# Designing a minibinder against a bacterial HPA2-like acetyltransferase

The starting design was a 64-residue minibinder that lay along an exposed strand of its target, a bacterial histone acetyltransferase HPA2-like acetyltransferase. All structures and binding effects described here were predicted, not measured.

Target sequence: MQVKKFSEAELVALLENPNNPIFVFELEGQVVGHLFCELSTATGDVLEPVKTLFIDDLCVANSARSQKIGEQLYEFALSYAKEQGCHNLTLDVWADNAGAVRFYERQGMKPQKFRMEQIIE

Starting design: QPPRRPLRVPVDNGDGTLSPLTSSQPAGEPRILMIRAVKKEKDEEAKRIGESLFRRLLDFINNQ

This is the structural model for those sequences.
Amino acid sequence: MQVKKFSEAELVALLENPNNPIFVFELEGQVVGHLFCELSTATGDVLEPVKTLFIDDLCVANSARSQKIGEQLYEFALSYAKEQGCHNLTLDVWADNAGAVRFYERQGMKPQKFRMEQIIE
Amino acid sequence: QPPRRPLRVPVDNGDGTLSPLTSSQPAGEPRILMIRAVKKEKDEEAKRIGESLFRRLLDFINNQ
Repeated sequence: MQVKKFSEAELVALLENPNNPIFVFELEGQVVGHLFCELSTATGDVLEPVKTLFIDDLCVANSARSQKIGEQLYEFALSYAKEQGCHNLTLDVWADNAGAVRFYERQGMKPQKFRMEQIIE
Repeated sequence: QPPRRPLRVPVDNGDGTLSPLTSSQPAGEPRILMIRAVKKEKDEEAKRIGESLFRRLLDFINNQ
């Protein structure tokens, strides 16, 4: 799946919202990865709020993938979520992306739910 | 099992913002930095650093 892209205006708008923290991995003066997050609190039908850090995008440059940058960004996201008082850390991954599924399971993630589909012919 | 490496976490300022790791860190060392809304920054050097980081992120997005 292609990495999500942001225009300059979209990036500026995200930065004005404290619930959309953005982090970069810098190596040798170069940005070689990024982590886009969303902090949210579920209210509605719950007696106590549940705070979640959602990883909207975790991206590493192809030229830097051998340096375990994805693992470091993930570990940072965990630490940040804990620091922010989150109950959990979540993300979405396409079911047929076995590489990404394996990566996140190796970090300790478990499926929370499944979105089921039947294609209409 | 690979050893767990300590990651540098940005300093929480207590006002809902995080400060980057210090500007005195040597260039070339791996680090994770938070992108900040530059218009909220009063220190001109910090503002300049934030603008540079924002542009480097934007370049990364557009050239990857």

The binder's third strand paired with the target through backbone hydrogen bonds from Arg31, Leu33 and Ile35 to target Glu26, Val24 and Ile22, respectively. On one side, the binder's helix covered a surface running from target Leu11 and Leu15 to His34. On the other, its N-terminal loop and first two strands met target Phe76 and Tyr80. Each candidate was made from and compared with the reference, meaning the best design so far.

## The N-terminal loop and the helix

L7F enlarged a binder loop residue that had rested against target Gln72, Glu75 and Phe76. With L7F, the predicted complex stayed about as strong as before. Phe7 found no lasting partner and binder Val9 lost target Phe76, suggesting that these loop contacts contributed little. The reference was unchanged.

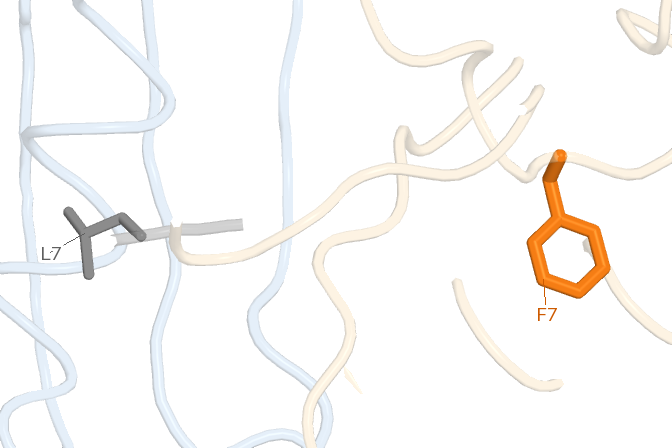
L7F, with the old binder laid onto the new pose, the old side chain gray and the new one orange; target residues, blue in close-ups, are too distant to appear. In every panel, a dashed line is a polar contact in that particular model; the text counts only contacts that most of the models share.

F54L shrank a binder helix residue that had touched target Glu8, Leu11, Val12 and Leu15. Predicted binding with F54L held, and the mutation was not adopted. Leu54 reached only target Leu11, but new contacts farther along the helix, including binder Leu58 with target Leu11, may have compensated.

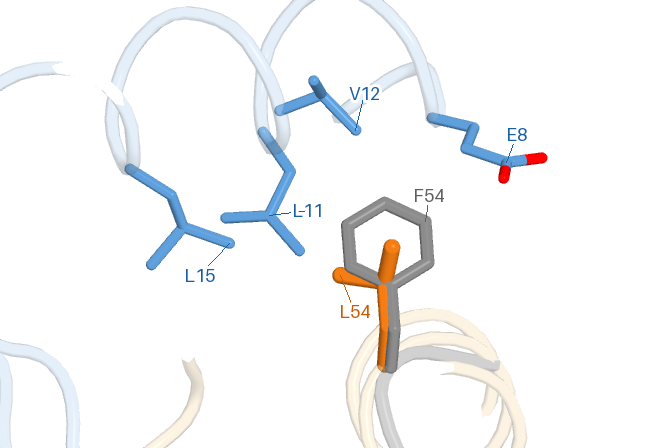
F54L beside target Glu8, Leu11, Val12 and Leu15.

## The pairing strand

I32V+L33Y changed neighbors in the binder's third strand. Ile32 had nestled among target Phe23, Phe25, Leu73 and Phe76, while Leu33 had touched target Glu26 and bonded to the Val24 backbone. The prediction for I32V+L33Y: a worse binder, which was dropped. It could not be placed reliably on the target. Valine may have underfilled the hydrophobic patch, although the tyrosine could also have been responsible.

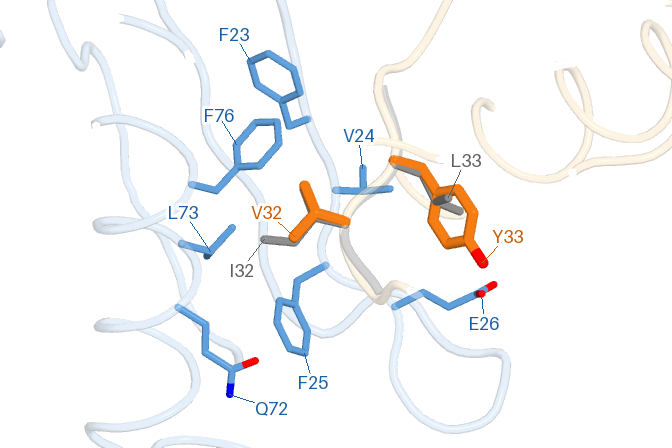
I32V+L33Y with target Phe23, Val24, Phe25, Glu26, Leu73 and Phe76.

I35L moved the side-chain branch of a binder strand residue that had contacted target Leu15, Ile22 and Val24. Owing to I35L, the modelled complex strengthened, and this candidate became the reference. Leu35 gave up target Val24 but kept its other contacts, while binder Leu58, Ile61 and Asn62 gained target Leu11, Phe6 and Lys5, respectively. Leucine's shape may have let the helix settle more closely.

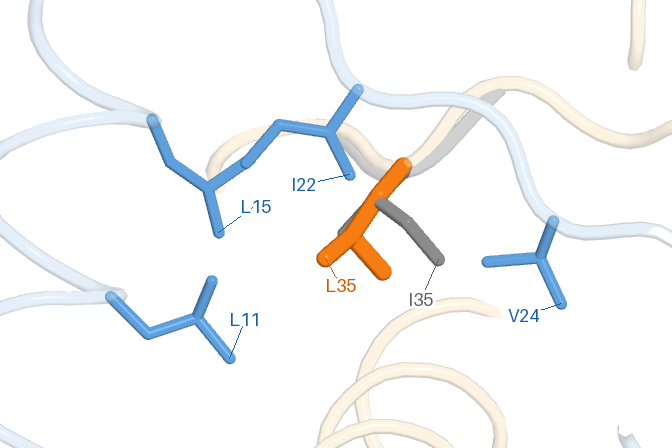
I35L among target Leu11, Leu15, Ile22 and Val24.

## The flanks of the pairing strand

D12Y+F54Y replaced Asp12, which had no stable contact from the binder's first strand, and Phe54, which lay against target Glu8, Leu11, Val12 and Leu15. Predicted binding with D12Y+F54Y improved greatly, and both mutations joined I35L in the reference. In a shifted pose, Tyr12 met target Phe23, Phe76 and Tyr80, while Tyr54 kept the old ring's partners and hydrogen-bonded to target Glu8. Binder Pro3 also reached target Val12, and binder Ala37 bonded to the backbone of target Leu15. Aromatic burial and added hydrogen bonds were both plausible causes, but neither mutation was tested alone.

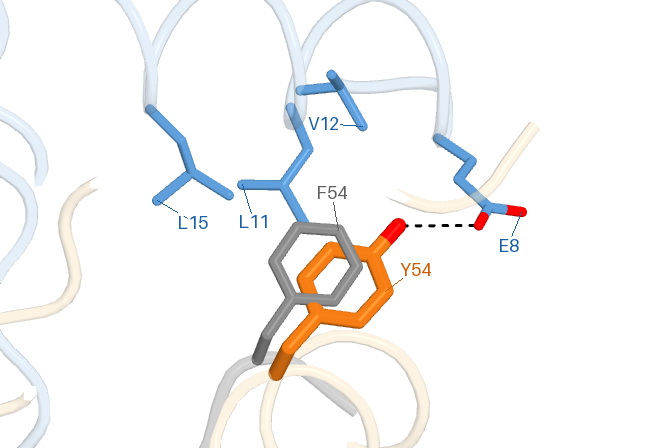
F54Y beside target Glu8, Leu11, Val12 and Leu15.

N13T altered a binder loop residue that had only grazed target Phe76. The computed result for N13T: a much worse binder, so Asn13 stayed. Thr13 made no persistent contact, and binder Pro3 and Met34 lost target Val12 and Pro21, respectively. Asparagine adopts turn conformations that β-branched threonine disfavors, so it may have been shaping the loop.

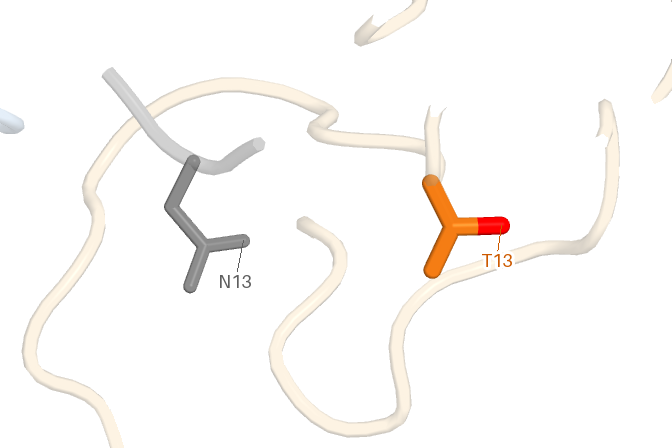
N13T, with the old binder laid onto the new pose and no target residue near enough to draw.

Y54N+F60M removed two rings from the binder's helix. Tyr54 had bonded to target Glu8 and covered the nearby hydrophobic residues, while Phe60 had spanned target Val31 through His34, Cys59 and Ala61. Owing to Y54N+F60M, the predicted complex weakened sharply, and the pair was discarded. The pose moved, with Asn54 touching only target Leu11 and Met60 trading target Cys59 for Val60. Losing broad ring surfaces probably hurt, though each site's share was unresolved.

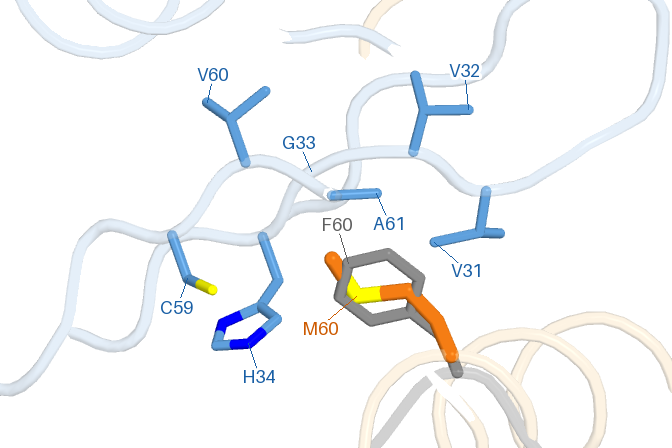
F60M against target Val31 through His34 and Cys59 through Ala61.

D15Y+F60Y changed binder Asp15, a loop residue that had brushed target Ser79, and Phe60, seated over target Val31 through His34, Cys59 and Ala61. Modelled binding with D15Y+F60Y worsened greatly, and neither was kept. The pose shifted and Tyr15 found no regular partner. Tyr60 hydrogen-bonded to target His34 but lost Cys59 and Ala61. Its hydroxyl may have fitted that mostly nonpolar site poorly, or the loop may have needed its aspartate.

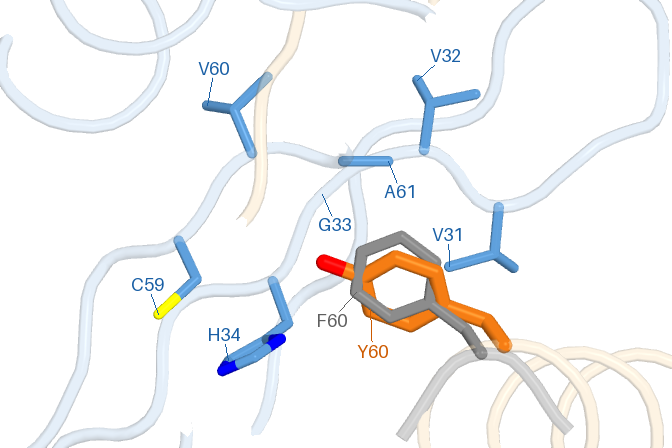
F60Y against target Val31 through His34 and Cys59 through Ala61.

## In and around the pairing strand

M34W enlarged a binder strand residue that had lain against target Pro21 and Phe23. The prediction for M34W: a much worse binder, leaving the reference in place. Trp34 retained only target Phe23, suggesting that flexible methionine followed this surface better than a rigid indole could.

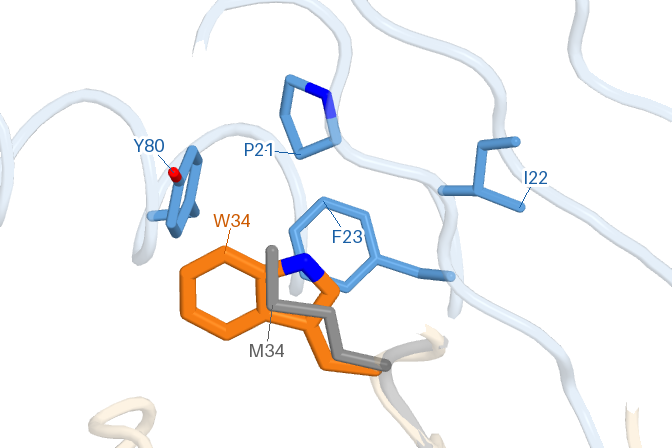
M34W near target Pro21, Ile22, Phe23 and Tyr80.

P3W+A37V altered two binder loops. Pro3 had touched target Val12, and Ala37 had met target Leu15 and Glu16, with a backbone bond to Leu15. Owing to P3W+A37V, the computed complex weakened greatly, and the pair was set aside. Val37 preserved alanine's contacts, whereas Trp3 moved to target Gln72. That pointed toward a rearranged N-terminus without ruling out the valine.

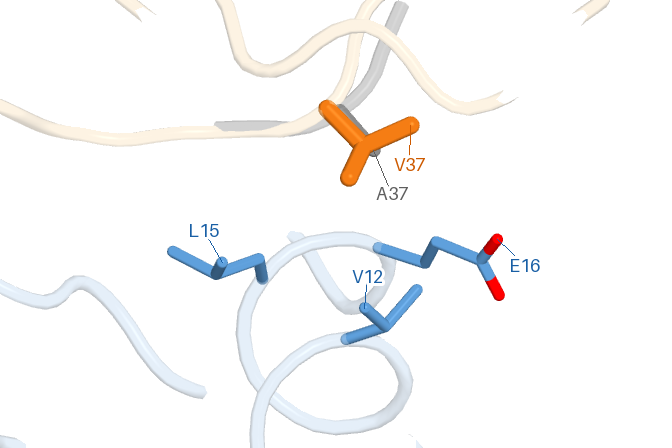
A37V beside target Val12, Leu15 and Glu16.

E45D shortened a binder helix residue that had no sustained contact with the target. Predicted binding with E45D worsened sharply, so Glu45 remained. Asp45 had no partner either, and binder Pro3 lost target Val12. The contacts did little to explain the result, although aspartate's lower helix propensity may have mattered.

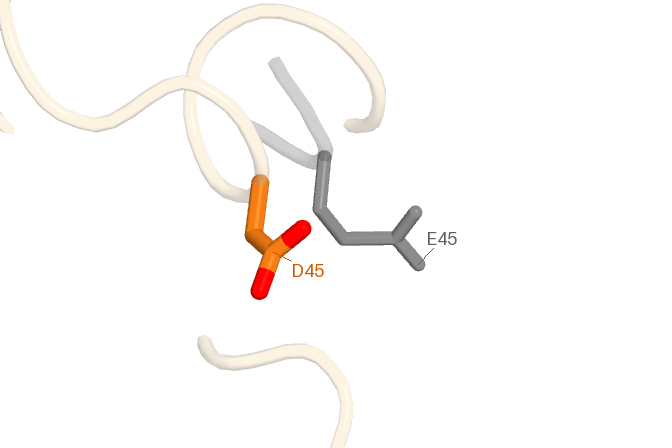
E45D, with no target residue close enough to draw.

P26N+I32Q replaced binder Pro26, a loop residue without a regular target partner, and Ile32, which now touched target Phe23, Phe25 and Phe76. The expectation for P26N+I32Q: a far worse binder, which was not pursued. No dependable pose emerged. Polar glutamine probably suited the aromatic patch poorly, though removing proline could also have loosened the loop.

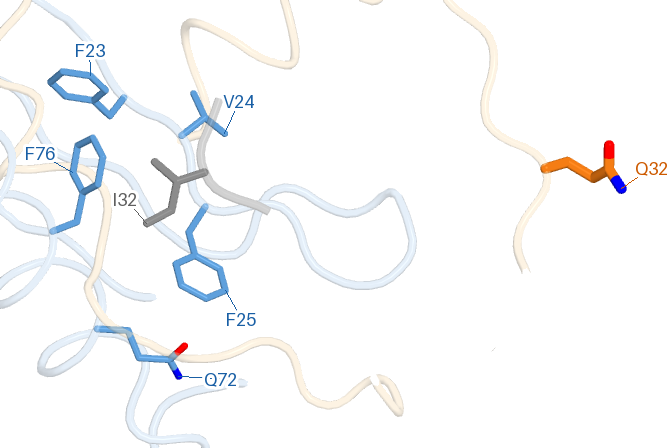
I32Q, laid onto the earlier design's pose, with target Phe23, Val24, Phe25, Gln72 and Phe76.

## The second strand and its adjoining loop

L18F changed a residue in the binder's second strand that had initially touched target Tyr80 but had no lasting contact in the reference. Owing to L18F, the predicted complex strengthened, and the mutation entered the reference. Phe18 reached target Phe23, Phe76 and Tyr80, and binder Arg5 gained target Glu16. The ring probably bridged a gap to the aromatic cluster that leucine had left open.

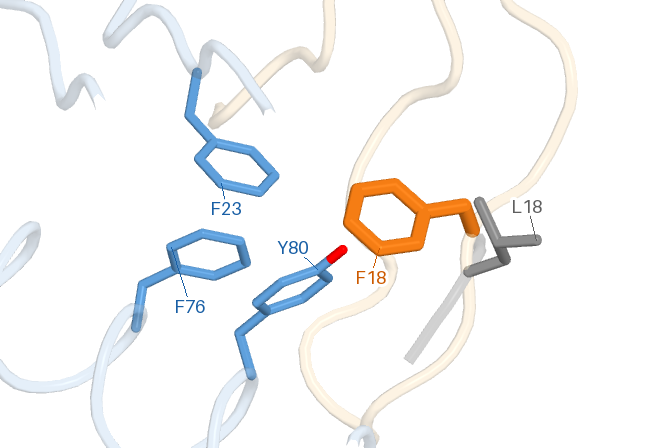
L18F with target Phe23, Phe76 and Tyr80.

G16F added a ring to a binder loop position that had skimmed target Glu83. Computed binding with G16F worsened greatly, and glycine was retained. In an altered pose, Phe16 lay against target Val12 and Leu15, while binder Pro3, Arg5 and Tyr12 lost contacts with target Val12, Glu16 and Phe76, respectively. The ring may have displaced the N-terminal loop or strained a turn that needed glycine.

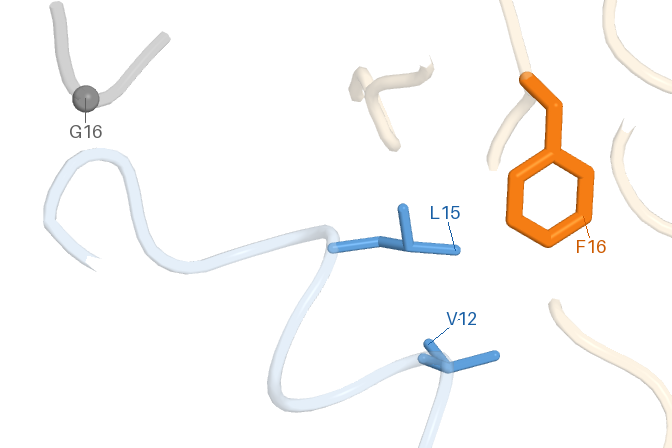
G16F, with the old binder laid onto the new pose, near target Val12 and Leu15.

## The surface around target Leu15

L35Y enlarged the binder strand residue that had touched target Leu15 and bonded to the Ile22 backbone. The modelled result for L35Y: a worse binder, so Leu35 stayed. Tyr35 added side-chain contacts with target Ile22 and Val24. However, binder Leu53 lost target Val24, binder Phe18 lost target Tyr80, and the salt bridge from binder Arg56 to target Glu26 disappeared. The ring probably crowded the binder's helix.

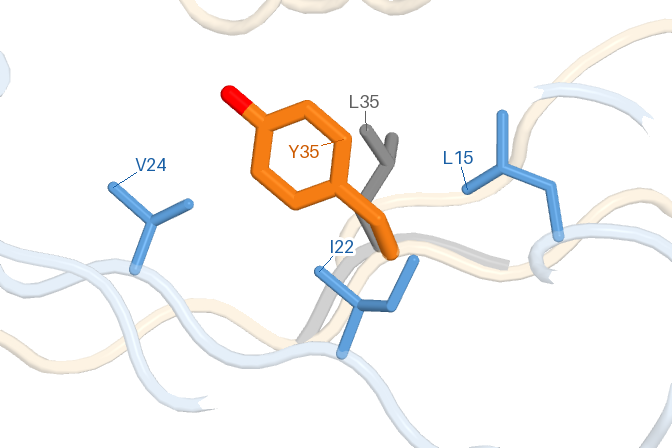
L35Y among target Leu15, Ile22 and Val24.

R5L+Y54R replaced binder Arg5, a loop residue hydrogen-bonded to the backbone of target Glu16, and Tyr54, which had engaged target Glu8, Leu11, Val12 and Leu15. Owing to R5L+Y54R, the predicted complex weakened sharply, and the reference stood. Leu5 had no stable partner. Arg54 formed a salt bridge with target Glu8 but lost Val12, and binder Ala37 lost its backbone bond. The charge pair apparently could not offset the combined losses.

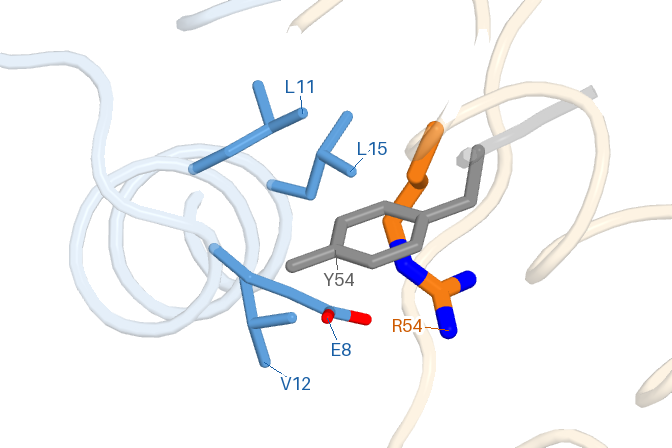
Y54R beside target Glu8, Leu11, Val12 and Leu15.

L7R put a charge on a binder loop residue that by now only brushed target Leu15. Predicted binding with L7R worsened greatly, and Leu7 was kept. Arg7 made glancing contact with target Val12 and Leu15, and binder Pro3 lost target Val12, although binder Arg55 gained a salt bridge to target Glu8. Since phenylalanine had been tolerated here in the starting design, charge near a nonpolar surface was a possible cause, but such light contacts left it uncertain.

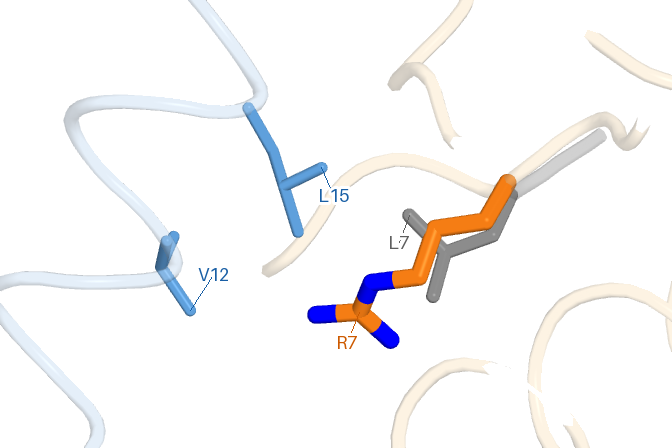
L7R near target Val12 and Leu15.

## The whole interface

The best design was I35L+D12Y+F54Y+L18F, which was predicted to bind far better than the start, with a confidently modelled interface.

Final design: QPPRRPLRVPVYNGDGTFSPLTSSQPAGEPRILMLRAVKKEKDEEAKRIGESLYRRLLDFINNQ

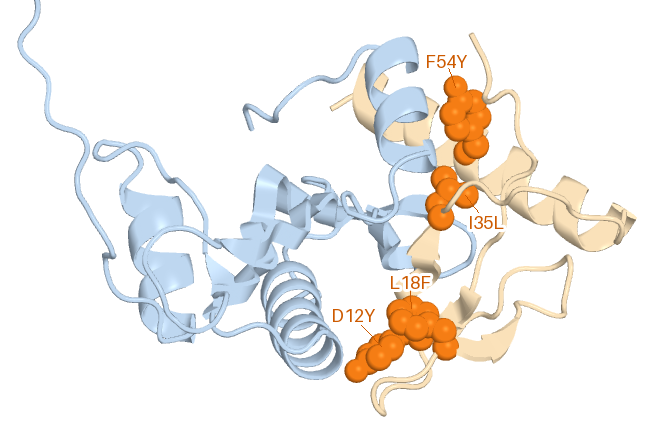
The final complex, with the target pale blue, the binder pale orange and side chains that differ from the start as orange spheres.

The predictions favored a binder that paired its backbone with the target's exposed strand through positions 31, 33 and 35 and covered the hydrophobic surfaces on both sides. Along that binder strand, they preferred isoleucine at 32, flexible methionine at 34 and leucine at 35. The target's cluster of Phe23, Phe76 and Tyr80 suited aromatic partners, most clearly binder Phe18 and possibly Tyr12.

On the binder's helix, the favored combination placed Tyr54 over target Leu11, Val12 and Leu15 with a hydrogen bond to Glu8, and Phe60 over target Val31 through His34. Binder Leu53, Leu57 and Leu58 filled in around them, while Arg31 and Arg56 supplied positive charges for target Glu26.

The predictions disfavored large rings at binder positions 16, 34 and 35 and arginine at 7. Smaller or polar residues at 32, asparagine or arginine at 54, and methionine or tyrosine at 60 also fared poorly, though only paired mutations tested them. Finally, the predictions favored preserving binder Asn13, Gly16 and Glu45, which hardly met the target but may have maintained the binder's shape.